Biochemist: The target is a WhiB family transcriptional regulator from Scardovia wiggsiae: MTSFRKTSAVRGKGSSVMAWQEAARCRGLSARRADELFFAERPTRSGTAQAVLFCHQCPVRCECAALGLAYSFEQGIFGGLPFYARKALRVLFYERVEVDHRAFERAAVRDRFVAFRDFIDKDPEVLVEAVVKGREDAHAAQRRRQATQPVQRVSRVPVGESVPMGAQGILF

The starting design is a 74-residue minibinder: NLVKLAQARMAFGPDFKFPPDNPELDKKAEKIDDEYNKKLEKLGKIKDRKEKIKEAEKVMEEYMKDMADLFGIN

In silico complex, binder last:
């Protein structure tokens, strides 16, 4: 067992804070497989679904989501959350946790990780909220883009192919 | 959490093979995702936070079950 608690004495609190990574389910994947699953440049619905299913069974899913927030990654899936959901999760954090935004954004990554992790641990339902809010926000943003680009979805005329109807498949 | 880790290994295993590009799987996944998105849109009408989360959890569980069935991970 990679003991998150047992490594705390080795290098001080910093090592124990990141020891949870030893229990991550994706730890057993090769770097290539992890990159294909979690960091696809053009995610498909099938690929994203597989990543979500894989992360759902991870015992440290909450810590992984917090890591994605702490490093401000804009690509990839962390803790089963694509970027649109992590963006929403960050908004929820700032709405509910009393921090000085500028000071917090400049804090060490480790300190941000701890704050995000504690936020999620206190209320794991926030992960569900983040997916719902993130989808709502992305859908609203898509409508704004379409309202400023006439149907030229059109001049882009799907040349022999119909243009997607603007239903945006925002996956988990 | 060794028990949970062992259970995850039994379900997927360290050698879990991710399917290659498979247009048929992608098309089926798209249909499931579209059904899921429609259900999530209906949740926008729910004003109570706890009720909205509870309904969203049900929709997400259905999504995961449907996808697990599609990939043969039961």
């Amino acid at each position: 067992m990679t003991s998150f608690r047992k490594t705390s004495a080795v290098r001080g609190k910093g090592s124990s804070v990141m020891a949870w990574q030893e229990a991550a389910r994706c730890r057993g994947l090769s770097a290539r497989r992890a990159d294909e699953l979690f960091f696809a440049e053009r995610p498909t619905r099938s690929g994203t679904a597989q990543a979500v299913l894989f992360c759902h069974q991870c015992p440290v899913r909450c810590e992984c989501a917090a890591l994605g927030l702490a490093y401000s990654f804009e690509q990839g899936i962390f803790g089963g959350l694509p970027f649109y959901a992590r963006k929403a999760l960050r908004v929820l954090f700032y709405e509910r946790v009393e921090v000085d935004h500028r000071a917090f954004e400049r804090a060490a990554v480790r300190d941000r990780f701890v704050a995000f992790r504690d936020f999620i641990d206190k209320d794991p339902e926030v992960l569900v909220e983040a997916v719902v809010k993130g989808r709502e926000d992305a859908h609203a943003a898509q409508r704004r883009r379409q309202a400023t680009q006439p149907v030229q979805r059109v001049s882009r005329v799907p040349v022999g192919e119909s243009v997607p109807m603007g239903a945006q498949g925002i996956l988990f | 959490n060794l028990v949970k880790l062992a259970q995850a290994r039994m379900a997927f295993g360290p050698d879990f093979k991710f399917p290659p590009d498979n247009p048929e799987l992608d098309k089926k996944a798209e249909k499931i995702d579209d059904e899921y998105n429609k259900k999530l849109e209906k949740l926008g009408k729910i004003k109570d936070r706890k009720e909205k989360i509870k309904e969203a959890e049900k929709v997400m569980e259905e999504y995961m079950k449907d996808m697990a069935d599609l990939f043969g991970i039961n």

How does it sit?

Structural biologist: All structures and binding changes here are computed, not measured. The binder's second helix lies against target Arg45 and Arg135. Its third covers target Leu53 and Val128 and forms salt bridges with nearby acids, while a binder loop reaches target Arg33.

Biochemist: Does E57L+Y63L make it bind better?

Structural biologist: No, predicted binding is worse. Binder Leu57 removes a like-charge pairing with target Glu125, and binder Leu63 keeps target Phe172. But the pose moves and binder Ile53 and Met60 leave target Val128, which may outweigh that relief.

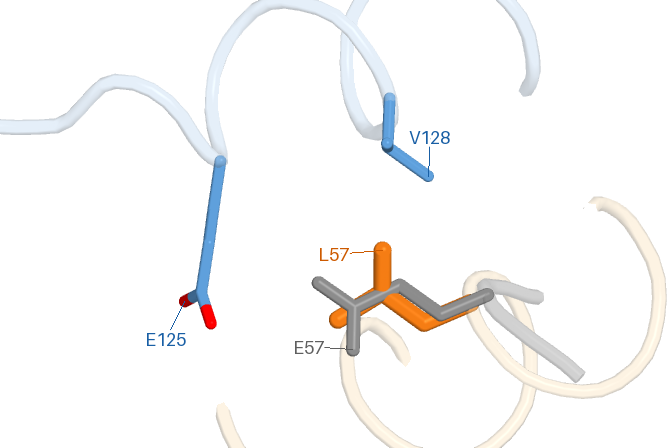
E57L beside target Glu125 and Val128, with the old side chain gray, the new orange and target residues blue. Here and below, any dashes link polar atoms that lie close in one sampled model; a bond that most other predictions lack is treated as absent in the text.

Biochemist: Does the L2Q+F18L mutant show enhanced affinity?

Structural biologist: No, modelled affinity is diminished. Binder position 2 has no stable contact either way. At loop position 18, the smaller leucine trades target Leu37 for Arg33 as the binder shifts, so the ring may help seat the loop.

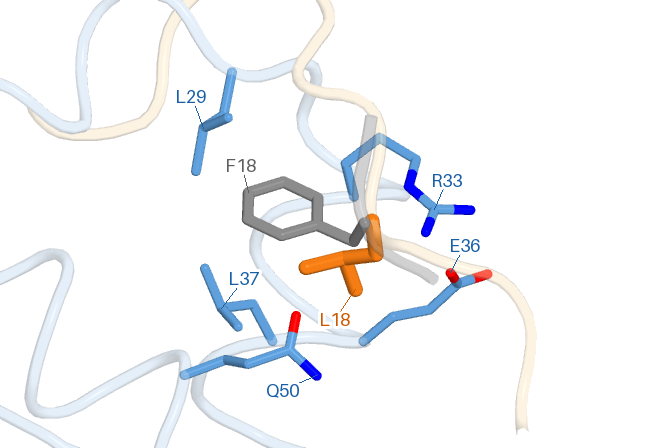
F18L near target Arg33, Leu37 and Gln50.

Biochemist: How would binding shift with P20I?

Structural biologist: It is predicted to strengthen. In the binder's loop, Pro20 has no lasting partner, whereas isoleucine meets target Gln50 in an adjusted pose. Added packing or a freer backbone could be responsible. This becomes the working design.

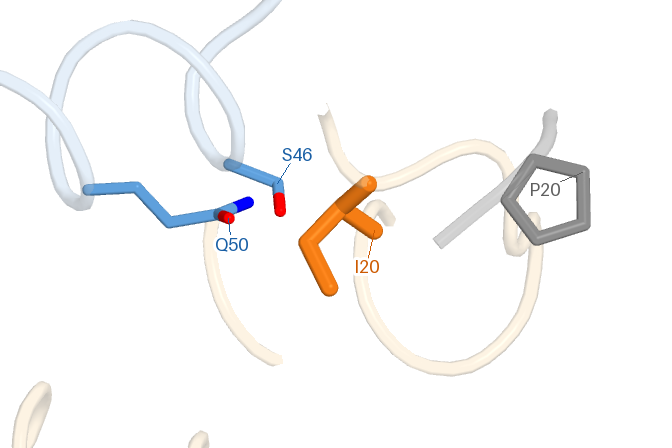
P20I near target Ser46 and Gln50, with the old binder overlaid on the new pose.

Biochemist: Is Q7M+D26Q favourable or unfavourable?

Structural biologist: Strongly unfavourable in the prediction. Binder Gln7 has no regular contact, but Asp26, in the second helix, hydrogen-bonds to target Thr44. The mutant cannot be placed reliably, so blaming the lost acid is tentative.

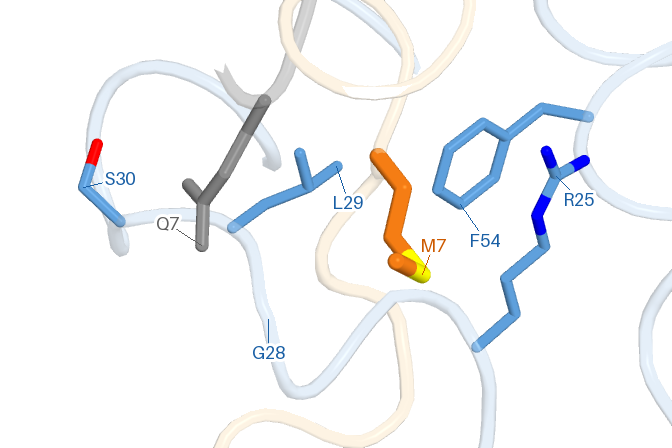
Q7M overlaid on the earlier pose, near target Arg25 and Phe54.

Biochemist: Does D26E+V59A improve binding?

Structural biologist: Yes, predicted binding goes up. Binder Glu26 hydrogen-bonds to the backbone of target Arg45 and Ser46, and to the Ser46 side chain. Its longer reach plausibly helps, though V59A, which makes no steady contact, may contribute. The working design takes both.

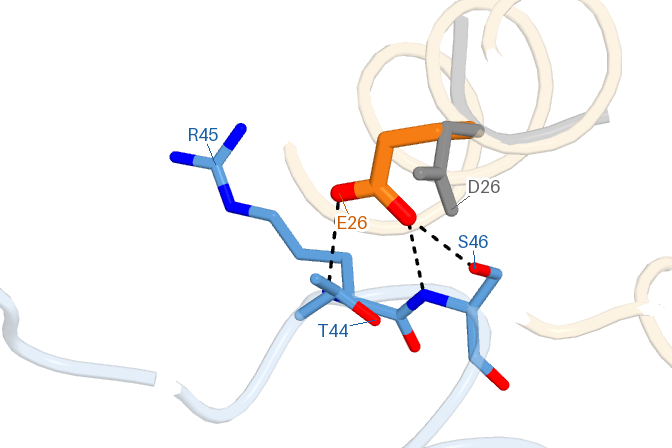
D26E with target Thr44, Arg45 and Ser46.

Biochemist: Does I20Y+F71N enhance affinity over the working design?

Structural biologist: No, computed affinity is greatly diminished, and no dependable pose emerges. Binder Phe71 covers target Ser46, Ala49, Gln50 and Leu53, a surface that small, polar asparagine probably suits poorly. Tyrosine replacing the lightly touching binder Ile20 could also interfere.

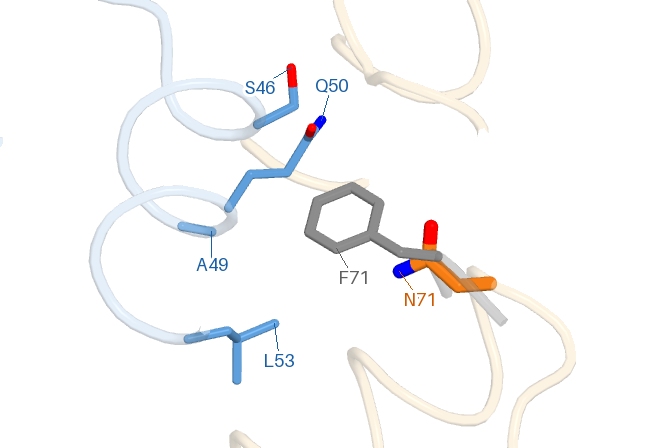
F71N overlaid on the earlier pose, near target Ala49, Gln50 and Leu53.

Biochemist: What would R9A+E30D do to binding?

Structural biologist: It is expected to weaken sharply. Binder Asp30 keeps the salt bridge to target Arg45 but loses glutamate's packing, and binder Glu26 loses packing too as the pose shifts. Length may matter, although removing binder Arg9, off the interface, could also hurt.

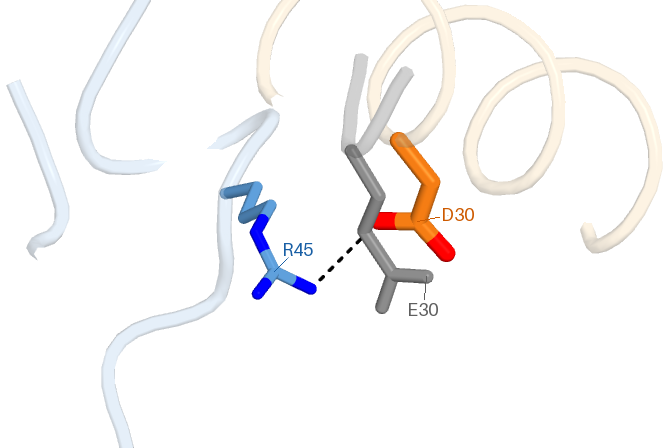
E30D beside target Arg45.

Biochemist: Is E57D+A68P favourable?

Structural biologist: It is predicted to be very unfavourable, with no trustworthy pose. Binder Glu57 rests on target Val128, and binder Ala68 grazes target Leu53. Proline may disrupt the third helix, while aspartate offers less reach.

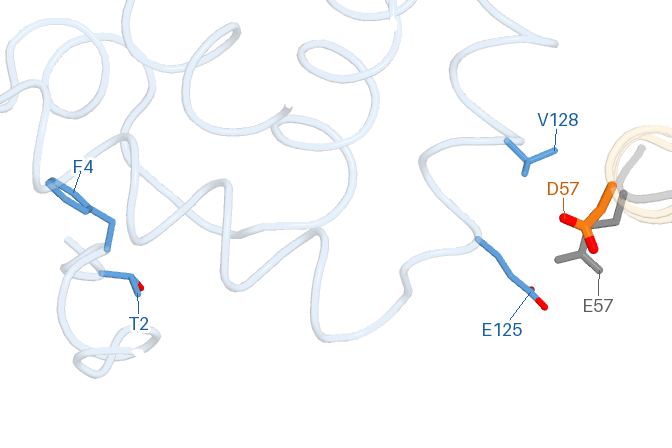
E57D near target Glu125 and Val128.

Biochemist: Does D33V make it bind better?

Structural biologist: No, modelled binding is far worse, and the placement is uncertain. Binder Asp33 lies against target Arg45 and forms a salt bridge with target Arg135. Valine cannot pair with either charge, which probably explains the loss.

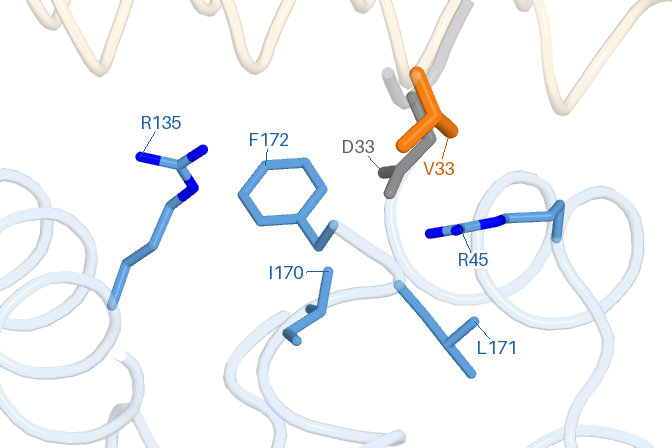
D33V with target Arg45, Arg135 and Phe172.

Biochemist: Is affinity enhanced with K17D+I53Y?

Structural biologist: No, predicted affinity falls steeply. Binder Asp17 gains a salt bridge to target Arg33, and binder Tyr53 retains target Glu125 and Glu129. However, the binder moves, perhaps to accommodate tyrosine, and its Arg49 loses the bridge to target Asp123.

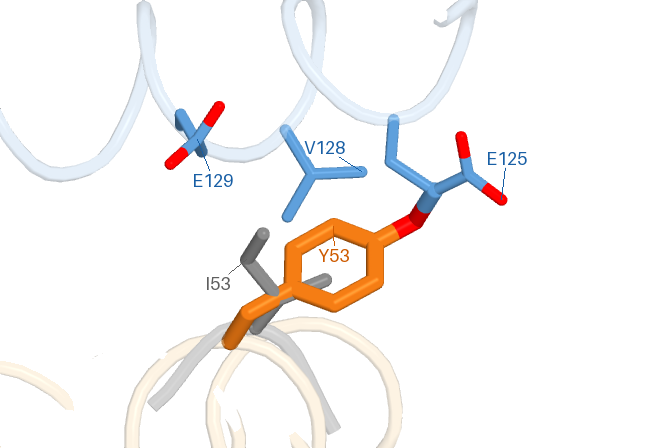
I53Y against target Glu125, Val128 and Glu129.

Biochemist: How would binding respond to R9S+E26Q?

Structural biologist: It is expected to weaken. Binder position 9 stays off the interface. Binder Gln26 touches target Thr44 but loses the hydrogen bonds to target Arg45 and Ser46, suggesting that this site prefers a carboxylate.

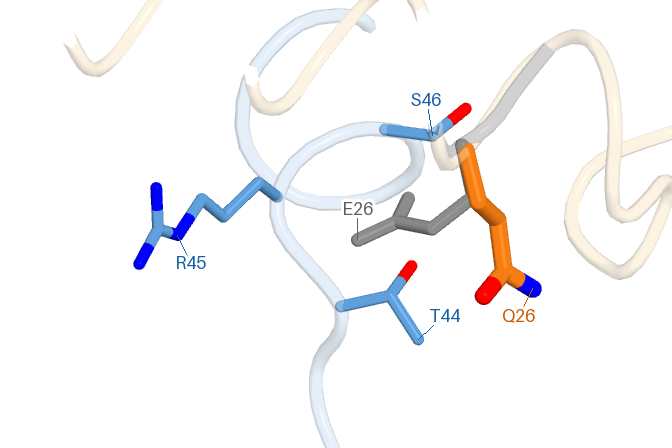
E26Q with target Thr44, Arg45 and Ser46.

Biochemist: Is A56W+E61D favourable or unfavourable?

Structural biologist: Highly unfavourable as modelled, with no convincing placement. Binder Ala56 just brushes target Val128 and Val132, and tryptophan may not fit there. Binder Glu61 has no stable partner, but aspartate could weaken the helix.

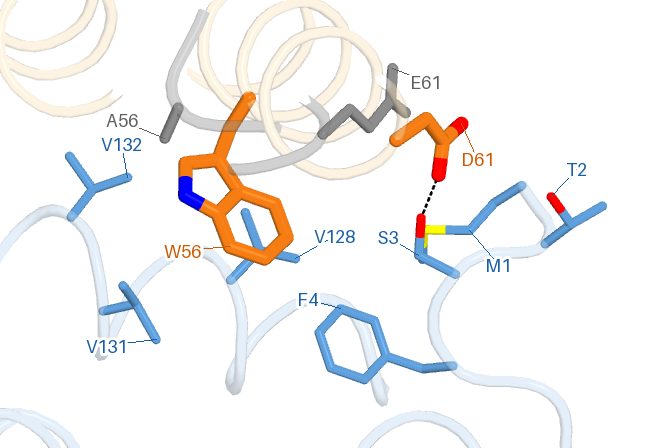
A56W+E61D near target Val128, Val131 and Val132.

Biochemist: Does F16W+E41L improve binding?

Structural biologist: Yes, computed binding goes up. In the binder's loop, Trp16 makes a backbone hydrogen bond to target Arg33 that the working design lacks. Binder Leu41 settles against target Glu136 and His139, where glutamate only skims the histidine. Either could help, and both are carried forward.

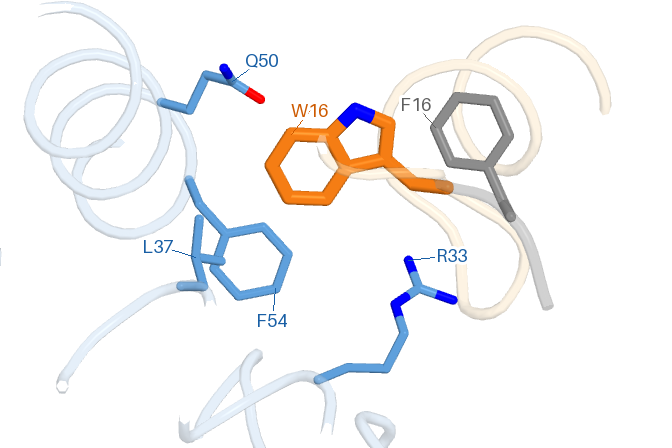
F16W near target Arg33 and Leu37, with the old binder overlaid on the new pose.

Biochemist: Does A6Q+F71L show enhanced affinity?

Structural biologist: No, predicted affinity is comparable, so neither is kept. Binder position 6 remains unengaged. Binder Leu71 retains only target Gln50, but the shifted pose brings binder Ile53 onto target Val128 and binder Ala68 onto target Leu53, possibly compensating.

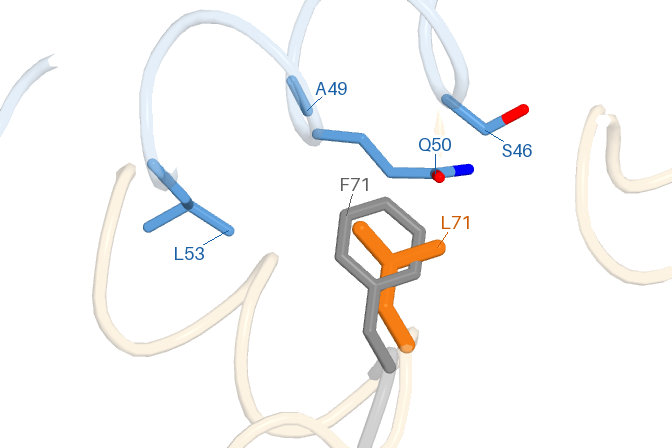
F71L with target Ala49, Gln50 and Leu53.

Biochemist: How would binding shift with E57M+M64I?

Structural biologist: It is predicted to weaken. Binder Met57 keeps target Val128, while binder Ile64 holds target His56 but loses Leu53. The pose moves and binder Asp33 loses its bridge to target Arg135. Branched isoleucine may fit less well than flexible methionine.

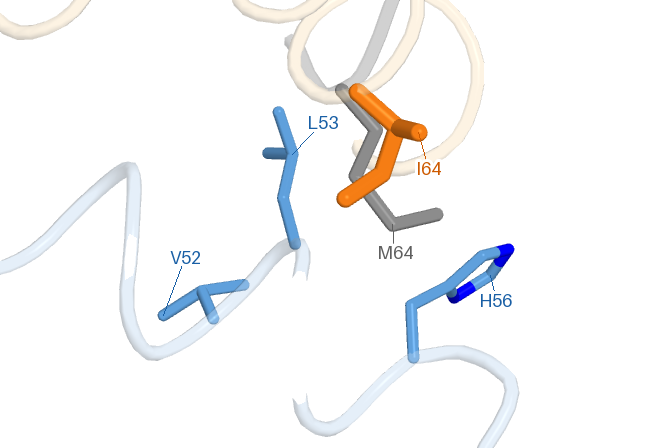
M64I near target Val52, Leu53 and His56.

Biochemist: Is M64Y+F71S favourable?

Structural biologist: The prediction is strongly unfavourable. Binder Tyr64 adds target Val52, but binder Ser71 exchanges broad packing for a hydrogen bond to target Gln50. Salt bridges to target Arg135 and Glu136 also disappear. Either substitution could be responsible.

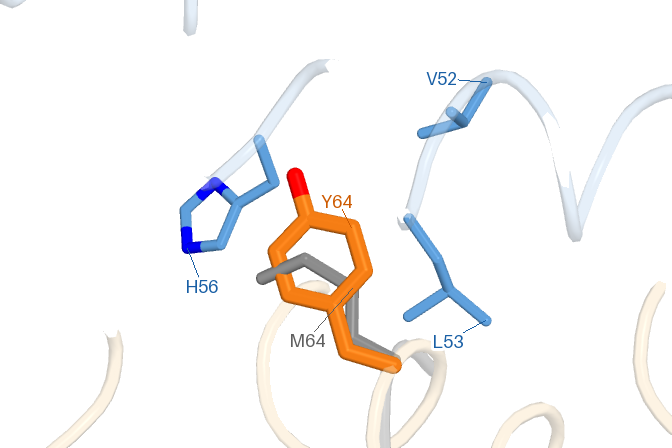
M64Y near target Val52, Leu53 and His56.

Biochemist: Does M64Q alone make it bind better?

Structural biologist: No, modelled binding is far worse. Glutamine still meets target Leu53 and His56, but the pose shifts and binder Tyr36 leaves target Arg135. A polar amide is probably a poor substitute for methionine against leucine.

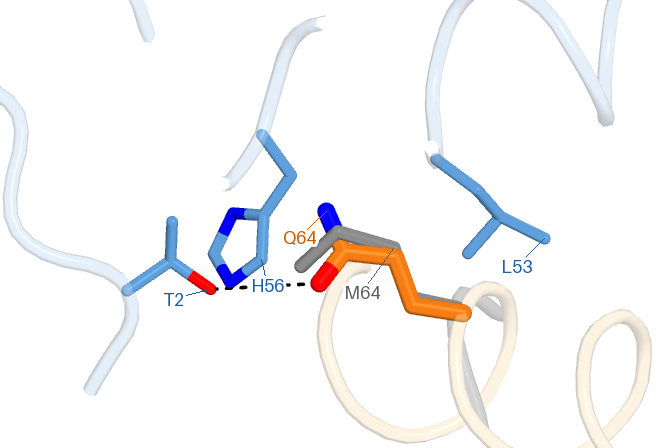
M64Q beside target Leu53 and His56.

Biochemist: Does D15Q+E30K enhance affinity?

Structural biologist: No, expected affinity is much diminished, with no reliable pose. Binder Asp15 only grazes target Arg33, whereas binder Glu30 lies on target Arg45. Lysine there would plausibly be repelled, though its effect is not isolated.

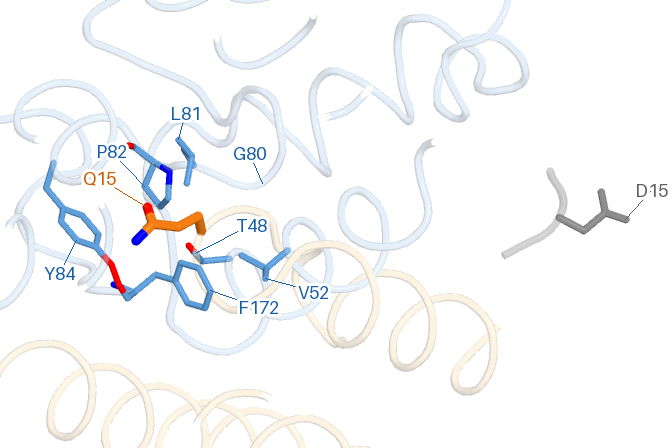
D15Q overlaid on the earlier pose, near target Thr48, Val52 and Tyr84.

Biochemist: Which design is best overall?

Structural biologist: The one carrying F16W+P20I+D26E+E41L+V59A: NLVKLAQARMAFGPDWKFPIDNPELEKKAEKIDDEYNKKLLKLGKIKDRKEKIKEAEKAMEEYMKDMADLFGIN

It is predicted to bind far better than the start, with a confidently modelled interface.

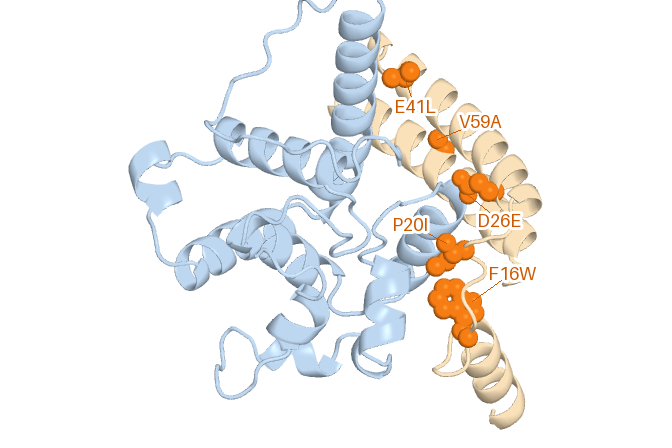
The final complex, with the target pale blue, the binder pale orange and substituted side chains as orange spheres.

Biochemist: What does this target want from a binder?

Structural biologist: The predictions favour acids facing target Arg45, Ser46 and Arg135: aspartate at binder position 33 and, apparently, the longer glutamate at 26 and 30. They favour nonpolar cover around target Leu53, from binder Met64 and Phe71, although leucine seems tolerable at 71. Binder Ile20 helps, as do Trp16 and Leu41 taken together, while binder Arg49 and Lys52 pair with the target's acidic stretch.

They discourage valine at binder position 33 and glutamine at 64. Paired substitutions also caution against a positive charge at 30, small polar residues at 71, bulky rings at 53 or 56, and proline in the third helix. Even removing an apparent repulsion need not pay: neither mutant that neutralises binder Glu57 improves predicted binding.